The target is the beta/gamma crystallin 'Greek key' domain-containing protein from Darwinula stevensoni.

Target sequence: MHLSVVLSLLSVLRGSWAQTQVARIYDLPNQDESGAWSARTGYCADFRNCDRYVADDVVSSASVTGVWIFYSEYFYNYRDVGSVEWVYGDDYRLNLKTVGNQASSLRYAGDSEDWKASTITLYEFYLFAGKEYYESGDSSEVPSEMTTVRSFIVTGQGFWTLYASKNFNGNGICVGAQPGNYAGFAPDLNAFGIDTVRSFRKGCLTKSTVHLDSDRHGVVLKAVE

Starting minibinder sequence: MSIEEAIKVLETMSESNGNREAIDQDIRDTFGISLEDGEEIVKQLKSGEISPETLKKAVKAFKKPDDATDGSEERLKKLVEK

Co-folded model of the target and the binder:
């Protein structure tokens, strides 16, 4: 077996598999493996239950592939209080700022197996908190259980047209990530002058276009009672 | 956590839509039930087929550390003692 054939096969396999969402979390800064660390491919609503090697409120650094949100409160800040820190990339490494030392839950946004796929995730509260509604295609009616929509994340480079009424009624707003980026963040829907999203479609179907914040890393501190 | 908090958490998880495998695991880690069971519990609470008091009894027997009805107590004690 020639070495060149083996290297060629490894290249093909790696290219096919590089897009899966994963967050490596560390209790030491700079991804120092001499401390406790863990790799996450799923949600964790309560760090006390999900990972016995990286204790609650001690995450100091991470290396992420995909779009990951760290919450200061358990259950994704379900009481609409708490701080948030988000990050995305391809093996993007960082020292977590404030929320990392107070992180109590985390989840990803987008497709679990191809984080660059075109998707949208709506969130119940500001700062990506609470219930989520995730889709990769059109939705004529956001479920009634999602009584509010206050924030959202898009992945991929495609656009989405968002409507405040169901069945694509009313004026839409076209949103997408900044050109050359694969994620866009809207932590406060009110920044676009609309109060909710009740339907949406793939594509830019209106003249009103917004390129969302596509910074690799965001932090918002919120007072906790 | 109180029964009111537990209901709100279960609603948050089971009324989310999208990454069903991730949400299913999340509910299993938190409550020891499937996503399907969580959805049904919330449905029955909203329709009035079960009361919060009935669920409170079940949650106490299932999740409370001081109620030794099955392996749930040992799992919670193990978590707390670390």
């Amino acid at each position: 077996m020639h070495l060149s054939v083996v290297l060629s096969l490894l290249s093909v396999l790696r290219g096919s598999w590089a897009q899966t969402q994963v967050a490596r979390i560390y209790d030491l800064p700079n991804q120092d493996e001499s401390g406790a660390w863990s790799a996450r491919t799923g949600y964790c609503a309560d760090f006390r239950n999900c990972d016995r090697y990286v204790a609650d409120d001690v995450v100091s650094s991470a290396s992420v592939t995909g779009v990951w949100i760290f919450y200061s409160e358990y259950f994704y800040n379900y009481r609409d209080v708490g701080s948030v820190e988000w990050v995305y990339g391809d093996d993007y490494r960082l020292n977590l700022k404030t929320v990392g030392n107070q992180a109590s839950s985390l989840r990803y946004a987008g497709d679990s197996e191809d984080w660059k796929a075109s998707t949208i995730t709506l969130y119940e509260f500001y700062l990506f908190a609470g219930k989520e509604y995730y889709e990769s295609g059109d939705s004529s009616e956001v479920p009634s259980e999602m009584t509010t929509v206050r924030s959202f994340i898009v992945t991929g480079q495609g656009f989405w047209t968002l409507y405040a009424s169901k069945n694509f009624n009313g004026n839409g707003i076209c949103v997408g990530a900044q050109p050359g980026n694969y994620a866009g963040f809207a932590p406060d829907l009110n920044a676009f002058g609309i109060d909710t999203v009740r339907s949406f479609r793939k594509g830019c179907l209106t003249k009103s276009t917004v390129h969302l914040d596509s910074d690799r890393h965001g932090v918002v501190l919120k007072a906790v009672e | 956590m109180s029964i009111e908090e537990a209901i709100k958490v279960l609603e948050t998880m089971s009324e989310s839509n999208g990454n069903r495998e991730a949400i299913d695991q999340d509910i299993r880690d938190t409550f020891g039930i499937s996503l399907e069971d969580g959805e049904e519990i919330v449905k029955q609470l909203k329709s009035g087929e079960i009361s919060p008091e009935t669920l409170k009894k079940a949650v106490k027997a299932f999740k409370k550390p001081d109620d030794a009805t099955d392996g749930s107590e040992e799992r919670l004690k193990k978590l707390v003692e670390k």

All structures and binding effects here are computed predictions, not measurements.

Step 1 is E5W. The binder's E5, in helix 1, only grazes target Y78 and R79. Does this replacement leave predicted binding unchanged?

Prediction: No, binding goes down sharply. The variant cannot be placed on the target with confidence. A bulky, neutral ring may be a poor substitute for an acid near the positive R79. The starting design remains the running best.

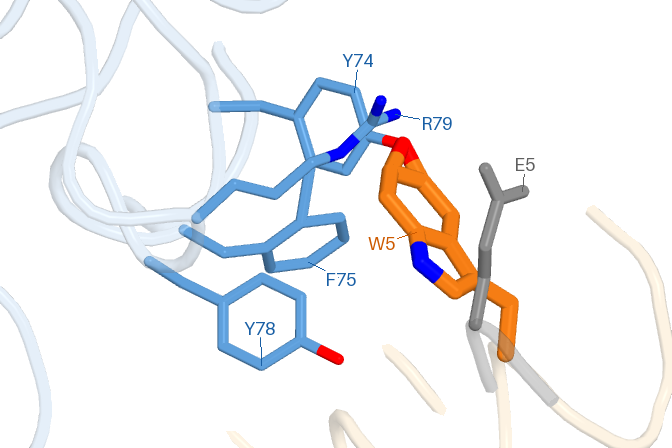
E5W, with the old side chain in gray, the new one in orange, and target Y74, F75, Y78 and R79 in blue. Dashes in these pictures mark polar contacts in a single prediction; the text follows the consensus of the predictions, so the two can differ.

Step 2 is T30K. In binder helix 2, T30 rests against target F75. Does the replacement do anything to modelled binding at all?

Prediction: Yes, it weakens it greatly, and no reliable complex emerges. A long, charged lysine probably suits this aromatic contact less well than a compact threonine. T30 stays.

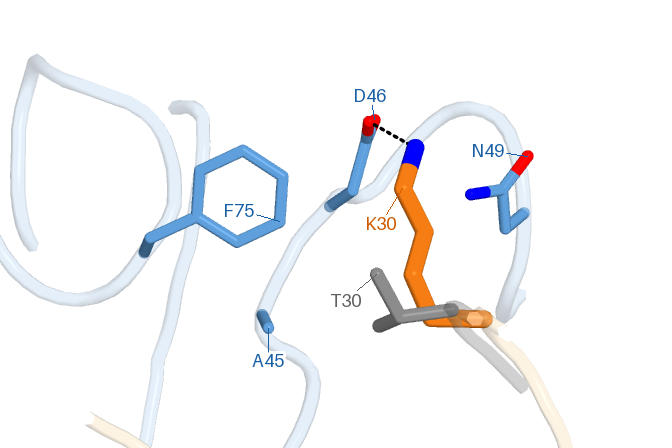
T30K beside target A45, D46, N49 and F75.

Step 3 is N19H. The binder's loop residue N19 lies against target Y108 and Y134 and hydrogen-bonds to Y43 and the G110 backbone. True or false: the variant is expected to bind less tightly than the running best.

Prediction: False; it binds more tightly. Histidine keeps the G110 bond and trades the Y43 bond for packing, so it now rests on all three tyrosines. Its flat ring plausibly suits these aromatic surroundings. N19H is carried forward.

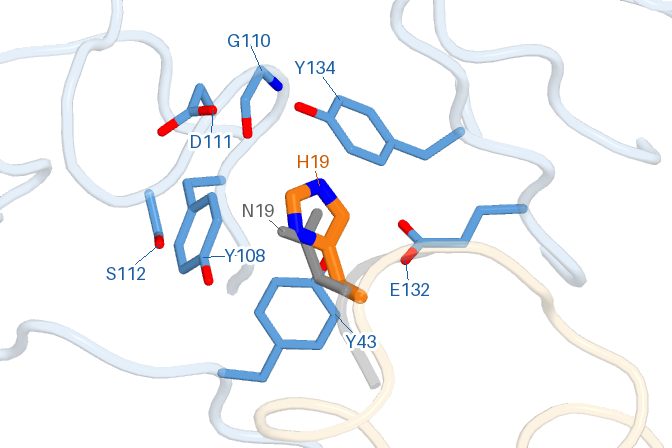
N19H among target Y43, Y108, G110 and Y134.

Step 4 pairs V9I with H19V. Binder V9, in helix 1, sits against target F75 and Y78, while binder H19 meets the three tyrosines and G110. Is the effect on predicted affinity enhancing, neutral or detrimental?

Prediction: Strongly detrimental, with no dependable binding arrangement. Valine lacks histidine's ring and side-chain hydrogen bonding, and isoleucine may crowd position 9, but the two effects cannot be separated. Neither replacement is kept.

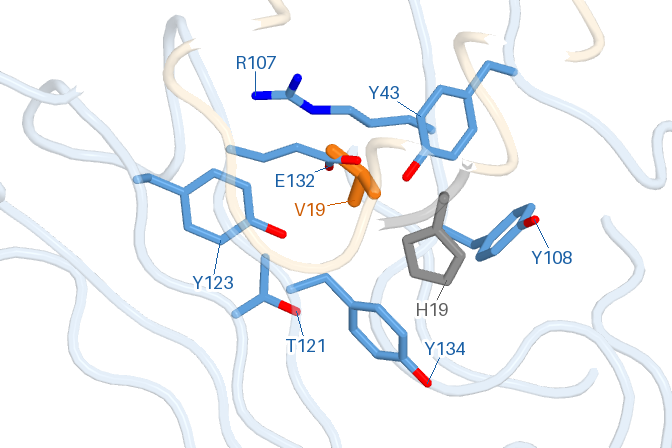
H19V, laid onto the earlier design's pose, near target Y43, Y108, E132 and Y134.

Step 5 is E11K. E11, in binder helix 1, hardly reaches target K131. Does reversing its charge leave computed binding unchanged?

Prediction: Yes, essentially unchanged. Lysine makes equally faint contact with K131, suggesting that the position is too peripheral for charge to matter much. The running best keeps E11.

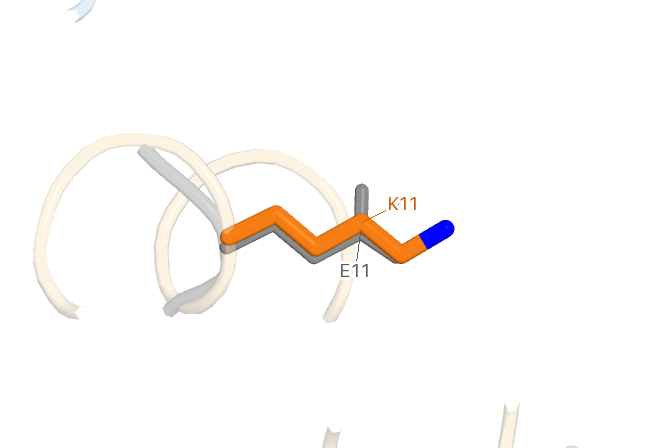
E11K, with no target residue close enough to draw.

Step 6 is T12Q. Binder T12, in helix 1, touches target Y78, G130 and K131. Does glutamine do anything to predicted binding?

Prediction: Not really, it's neutral. Glutamine keeps those contacts and adds a hydrogen bond to the target's F75 backbone. Meanwhile, binder D26 gains packing against target Y43 but loses its bond to the A45 backbone, so gains and losses may cancel. T12 stays.

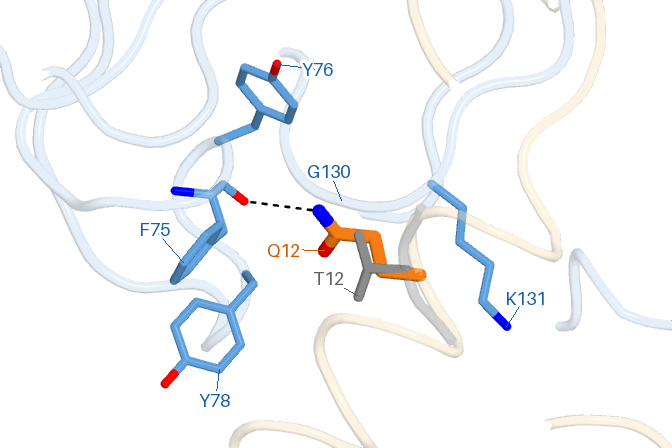
T12Q with target F75, Y76, Y78, G130 and K131.

Step 7 is E5L. In the running best, binder E5 forms a salt bridge with target R79. True or false: the variant's modelled binding is weaker than that of the running best.

Prediction: True, it binds much less tightly, and its placement is uncertain. Leucine, like tryptophan, cannot pair with arginine. This points to a role for the negative charge, even though the bridge is not present in every model. E5 is retained.

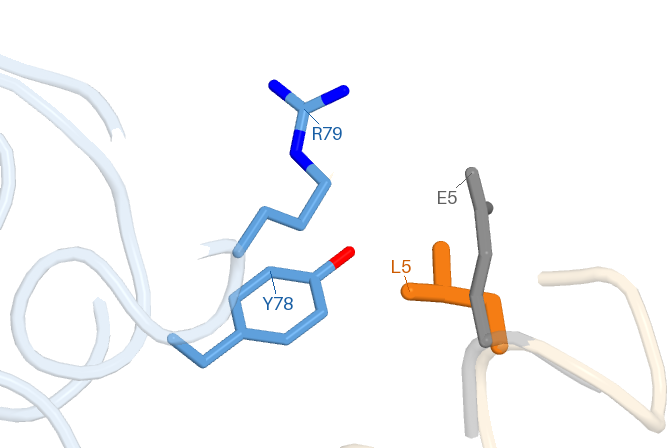
E5L next to target Y78 and R79.

Step 8 is M13R. M13, in binder helix 1, leans on target F75. Classify the effect on computed affinity: enhancing, neutral or detrimental?

Prediction: Detrimental, by a wide margin. No convincing complex forms. Methionine is flexible and nonpolar, whereas arginine brings a charge that is probably costly to bury here. The replacement is dropped.

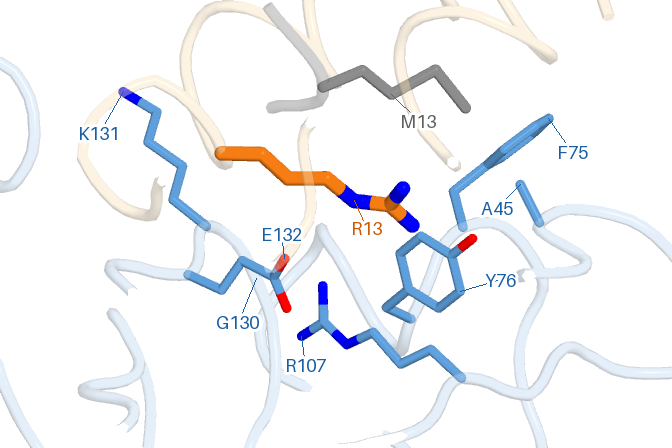
M13R, overlaid on the earlier design's pose, with target A45, F75, Y76, R107 and E132.

Step 9 is D26I. From binder helix 2, D26 hydrogen-bonds to target Y76 and the A45 backbone. Does isoleucine leave predicted binding unchanged?

Prediction: No, binding falls steeply, and the variant has no well-defined position on the target. An isoleucine side chain cannot accept hydrogen bonds, so a polar anchor is likely lost. D26 stays.

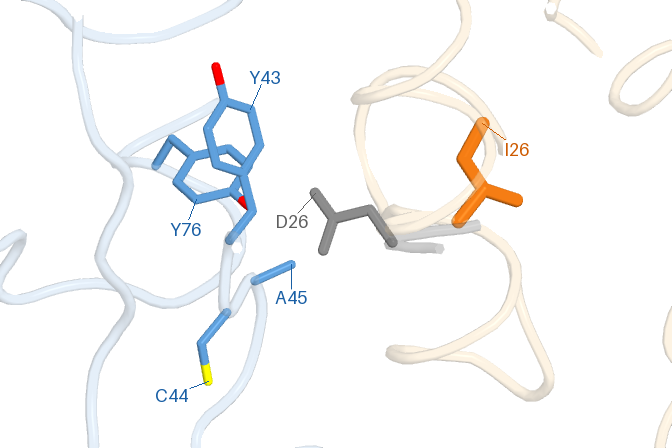
D26I, laid onto the earlier design's pose, beside target Y43, C44, A45 and Y76.

Step 10 is E15N. Binder E15, in helix 1, lies against target K131 and E145 and forms a salt bridge with K131. Does asparagine do anything to expected binding?

Prediction: Yes, it weakens it severely. N15 merely brushes target E132, and binder S16 stops packing against that residue. Binder H19 gains hydrogen bonds to target Y43 and E132, but these apparently cannot make up for glutamate's lost reach and charge. E15 is kept.

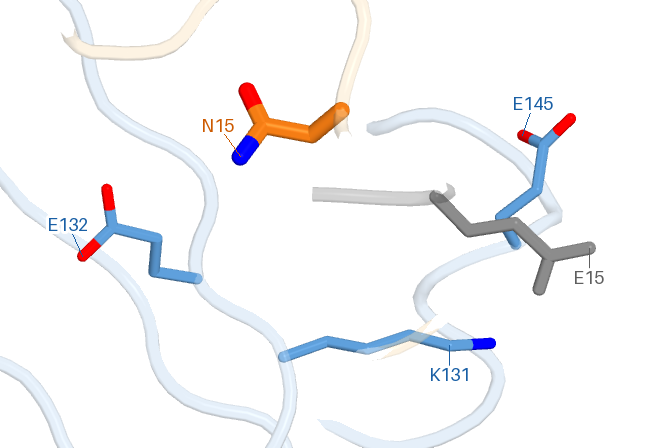
E15N near target K131, E132 and E145.

Step 11 is N17K. The binder's loop residue N17 makes backbone-to-backbone hydrogen bonds with target E132 and Y134 and rests on Y133. True or false: the variant is predicted to bind less tightly than the running best.

Prediction: False; it binds more tightly. K17 makes the same contacts. Elsewhere, binder H19 gains hydrogen bonds to target Y43 and E132, and binder D26 exchanges its bond to target A45 for packing against Y43. These shifts do not clearly explain the gain, though lysine's charge may suit the nearby target acids E132 and E145. N17K joins N19H in the running best.

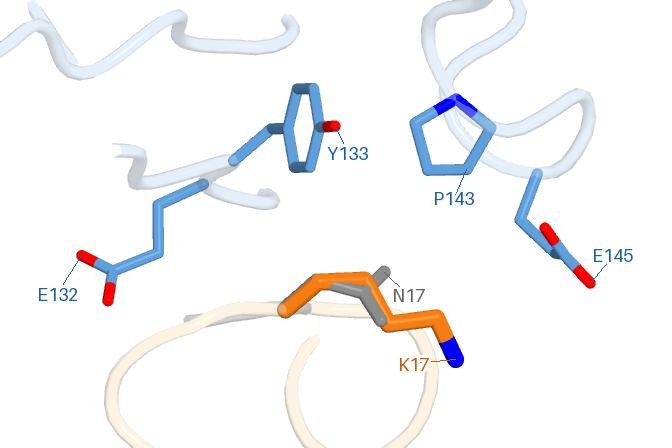
N17K with target E132, Y133, P143 and E145.

Step 12 applies E11K to this new running best, where binder E11 still only skims target K131. Is the effect on modelled affinity enhancing, neutral or detrimental?

Prediction: Neutral. Lysine's contact is just as slight. Binder H19 loses its hydrogen bonds to target Y43 and E132 at no evident cost, which suggests that they contribute little. E11K is not adopted.

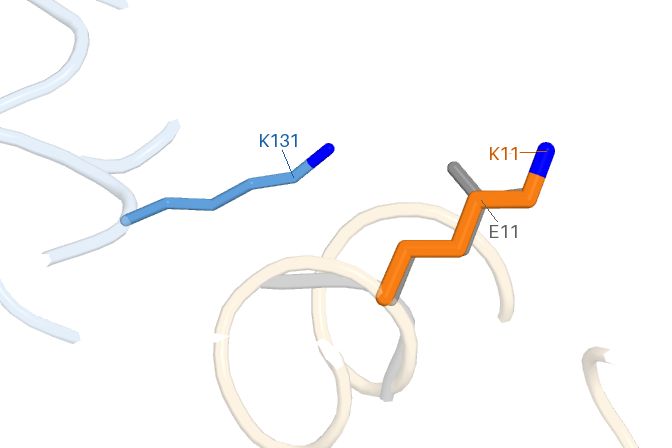
E11K beside target K131.

Step 13 combines E5R and K17R. Binder E5 lightly touches target Y78 and R79, while binder K17 runs along the target strand from E132 to Y134. Does the pair leave computed binding unchanged?

Prediction: No, binding goes down. R17 keeps the strand contacts, reaches target P143 and forms a salt bridge with E145. However, R5 puts a positive charge near target R79, and binder D26 loses its packing against target Y43. Repulsion may outweigh the new bridge, although neither replacement is tested alone. Both are dropped.

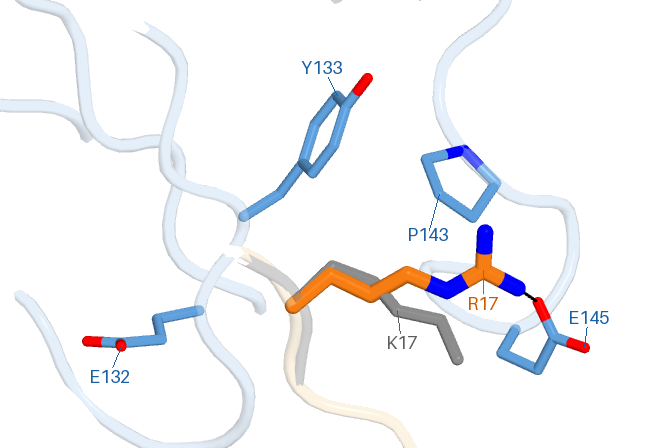
K17R among target E132, Y133, P143 and E145.

Step 14 is V9E. Binder V9 nestles against target F75 and Y78. Does glutamate do anything to predicted binding at all?

Prediction: Yes, it weakens it drastically, leaving no trustworthy model of the complex. The two rings likely favor a small nonpolar partner over a carboxylate, which would have to shed water to fit. V9 stays.

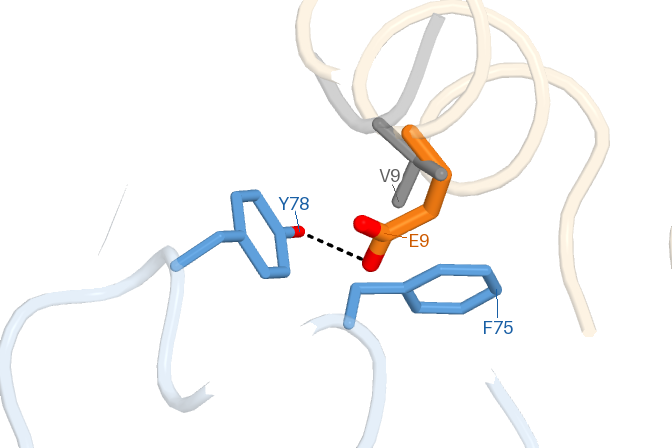
V9E next to target F75 and Y78.

Step 15 is D26L. Binder D26 now lies against target Y43 and Y76 and hydrogen-bonds to Y76. True or false: the variant is expected to bind less tightly than the running best.

Prediction: True, far less tightly, and it cannot be reliably positioned. Leucine fares like isoleucine, strengthening the inference that nonpolar bulk cannot stand in for aspartate's hydrogen bonding. D26 is retained.

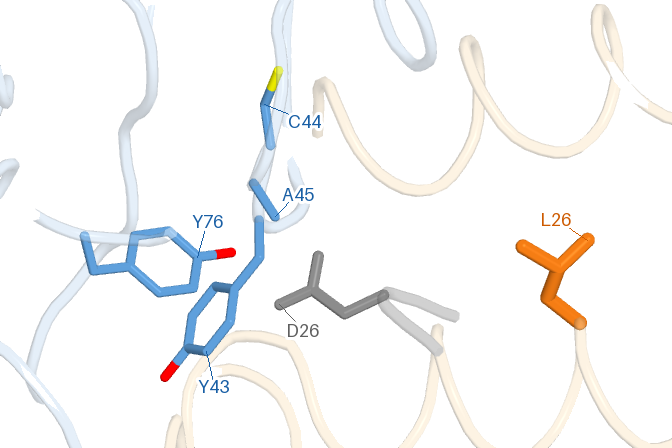
D26L, overlaid on the earlier design's pose, with target Y43, C44, A45 and Y76.

Step 16 pairs S2T, in a binder loop, with P65L, in helix 4. Neither original residue touches the target consistently. Classify the effect on predicted affinity: enhancing, neutral or detrimental?

Prediction: Enhancing. T2 makes no lasting contact, but L65 settles against target F75, which binder M13 and T30 now leave. M13 packs against target A45 instead, and binder D26 regains its A45 backbone bond while losing its packing against target Y76. Leucine covering the aromatic ring is a plausible cause, though its effect is not isolated from that of S2T. Both are carried forward.

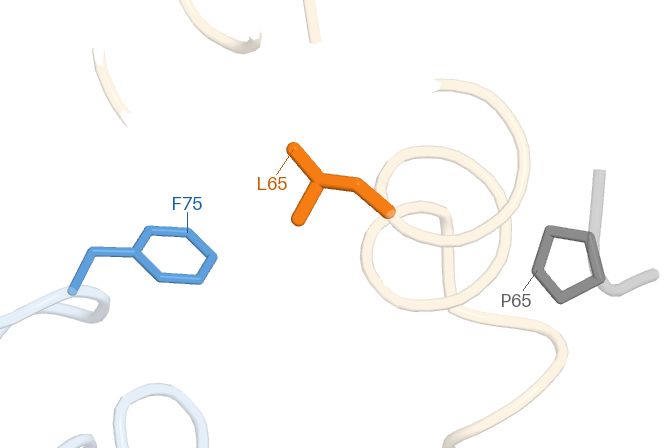
P65L beside target F75, with the old binder laid onto the new pose.

Step 17 makes E11K in this updated design, with binder E11 at the very edge of contact with target K131. Does it leave modelled binding unchanged?

Prediction: Yes, about the same. K11 scarcely meets K131, and binder T12 stops packing against that target residue without apparent harm. Position 11 again seems peripheral, and E11 stays.

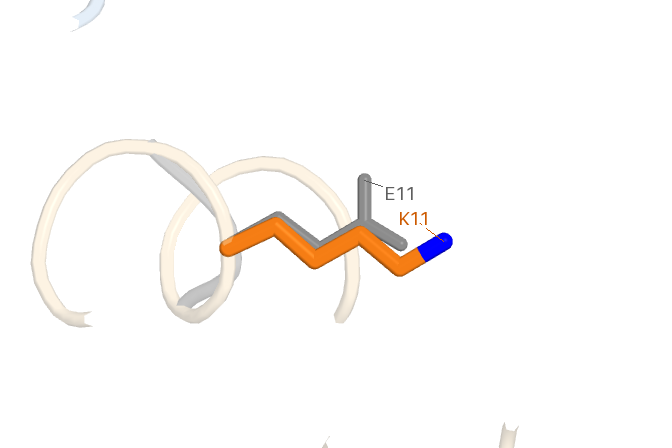
E11K, with no target residue near enough to show.

Step 18 is L45I. The binder's L45, in helix 3, has no consistent contact with the target. Does isoleucine do anything to computed binding?

Prediction: Not really, it's neutral. I45 has no regular target partner either, so this conservative exchange probably leaves the interface undisturbed. It is not kept.

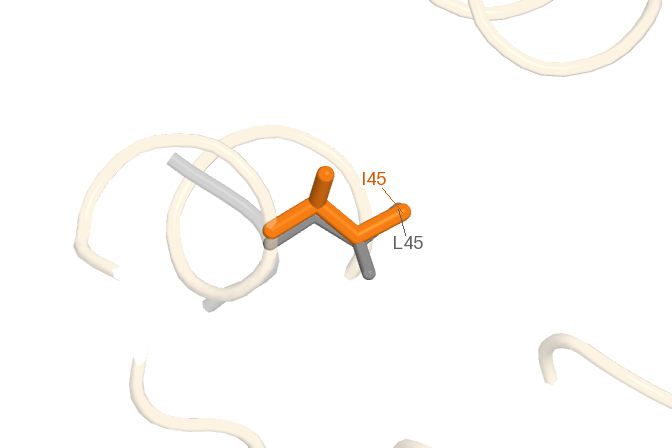
L45I, with no target residue within drawing range.

The best design overall comes from step 16 and carries S2T, N17K, N19H and P65L. It is predicted to bind far better than the starting design, and its interface is modelled with confidence.

Final sequence: MTIEEAIKVLETMSESKGHREAIDQDIRDTFGISLEDGEEIVKQLKSGEISPETLKKAVKAFKKLDDATDGSEERLKKLVEK

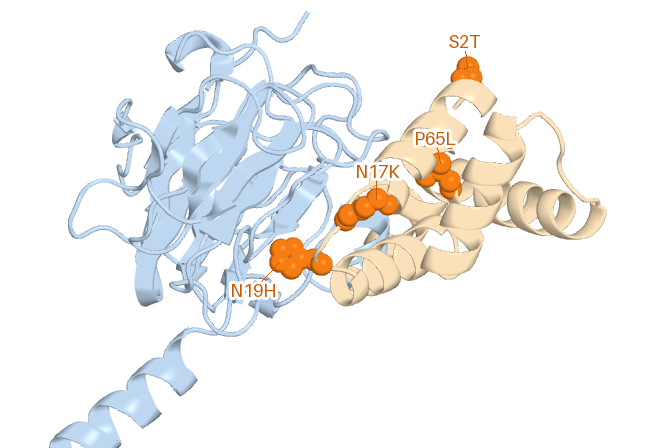
The whole final complex, with the target in pale blue, the binder in pale orange, and side chains that differ from the start as orange spheres.

What does this target want from a binder?

The predictions favor a binder loop that follows the target strand from E132 to Y134, held by hydrogen bonds from S16 and the backbone of position 17. Lysine does better than asparagine at 17, and histidine does better than asparagine at 19, where its ring meets target Y43, Y108 and Y134.

They also favor uncharged packing around the target's aromatic loop: binder V9 against F75 and Y78, binder L65 against F75, and binder M13 against nearby A45. Polar anchors flank this patch. Binder D26 hydrogen-bonds to target Y76 and the A45 backbone, and binder E5 and E15 pair with target R79 and K131. In the final model, binder K8 also bridges to target E124, and binder A68 and T69 meet target R48, though no step tests these positions.

The predictions argue against the charged replacements tried at binder positions 9, 13 and 30, against hydrophobic side chains at 5 or 26, and against a shorter, neutral one at 15. The replacements tried at 11, 12 and 45 are tolerated but bring no predicted gain.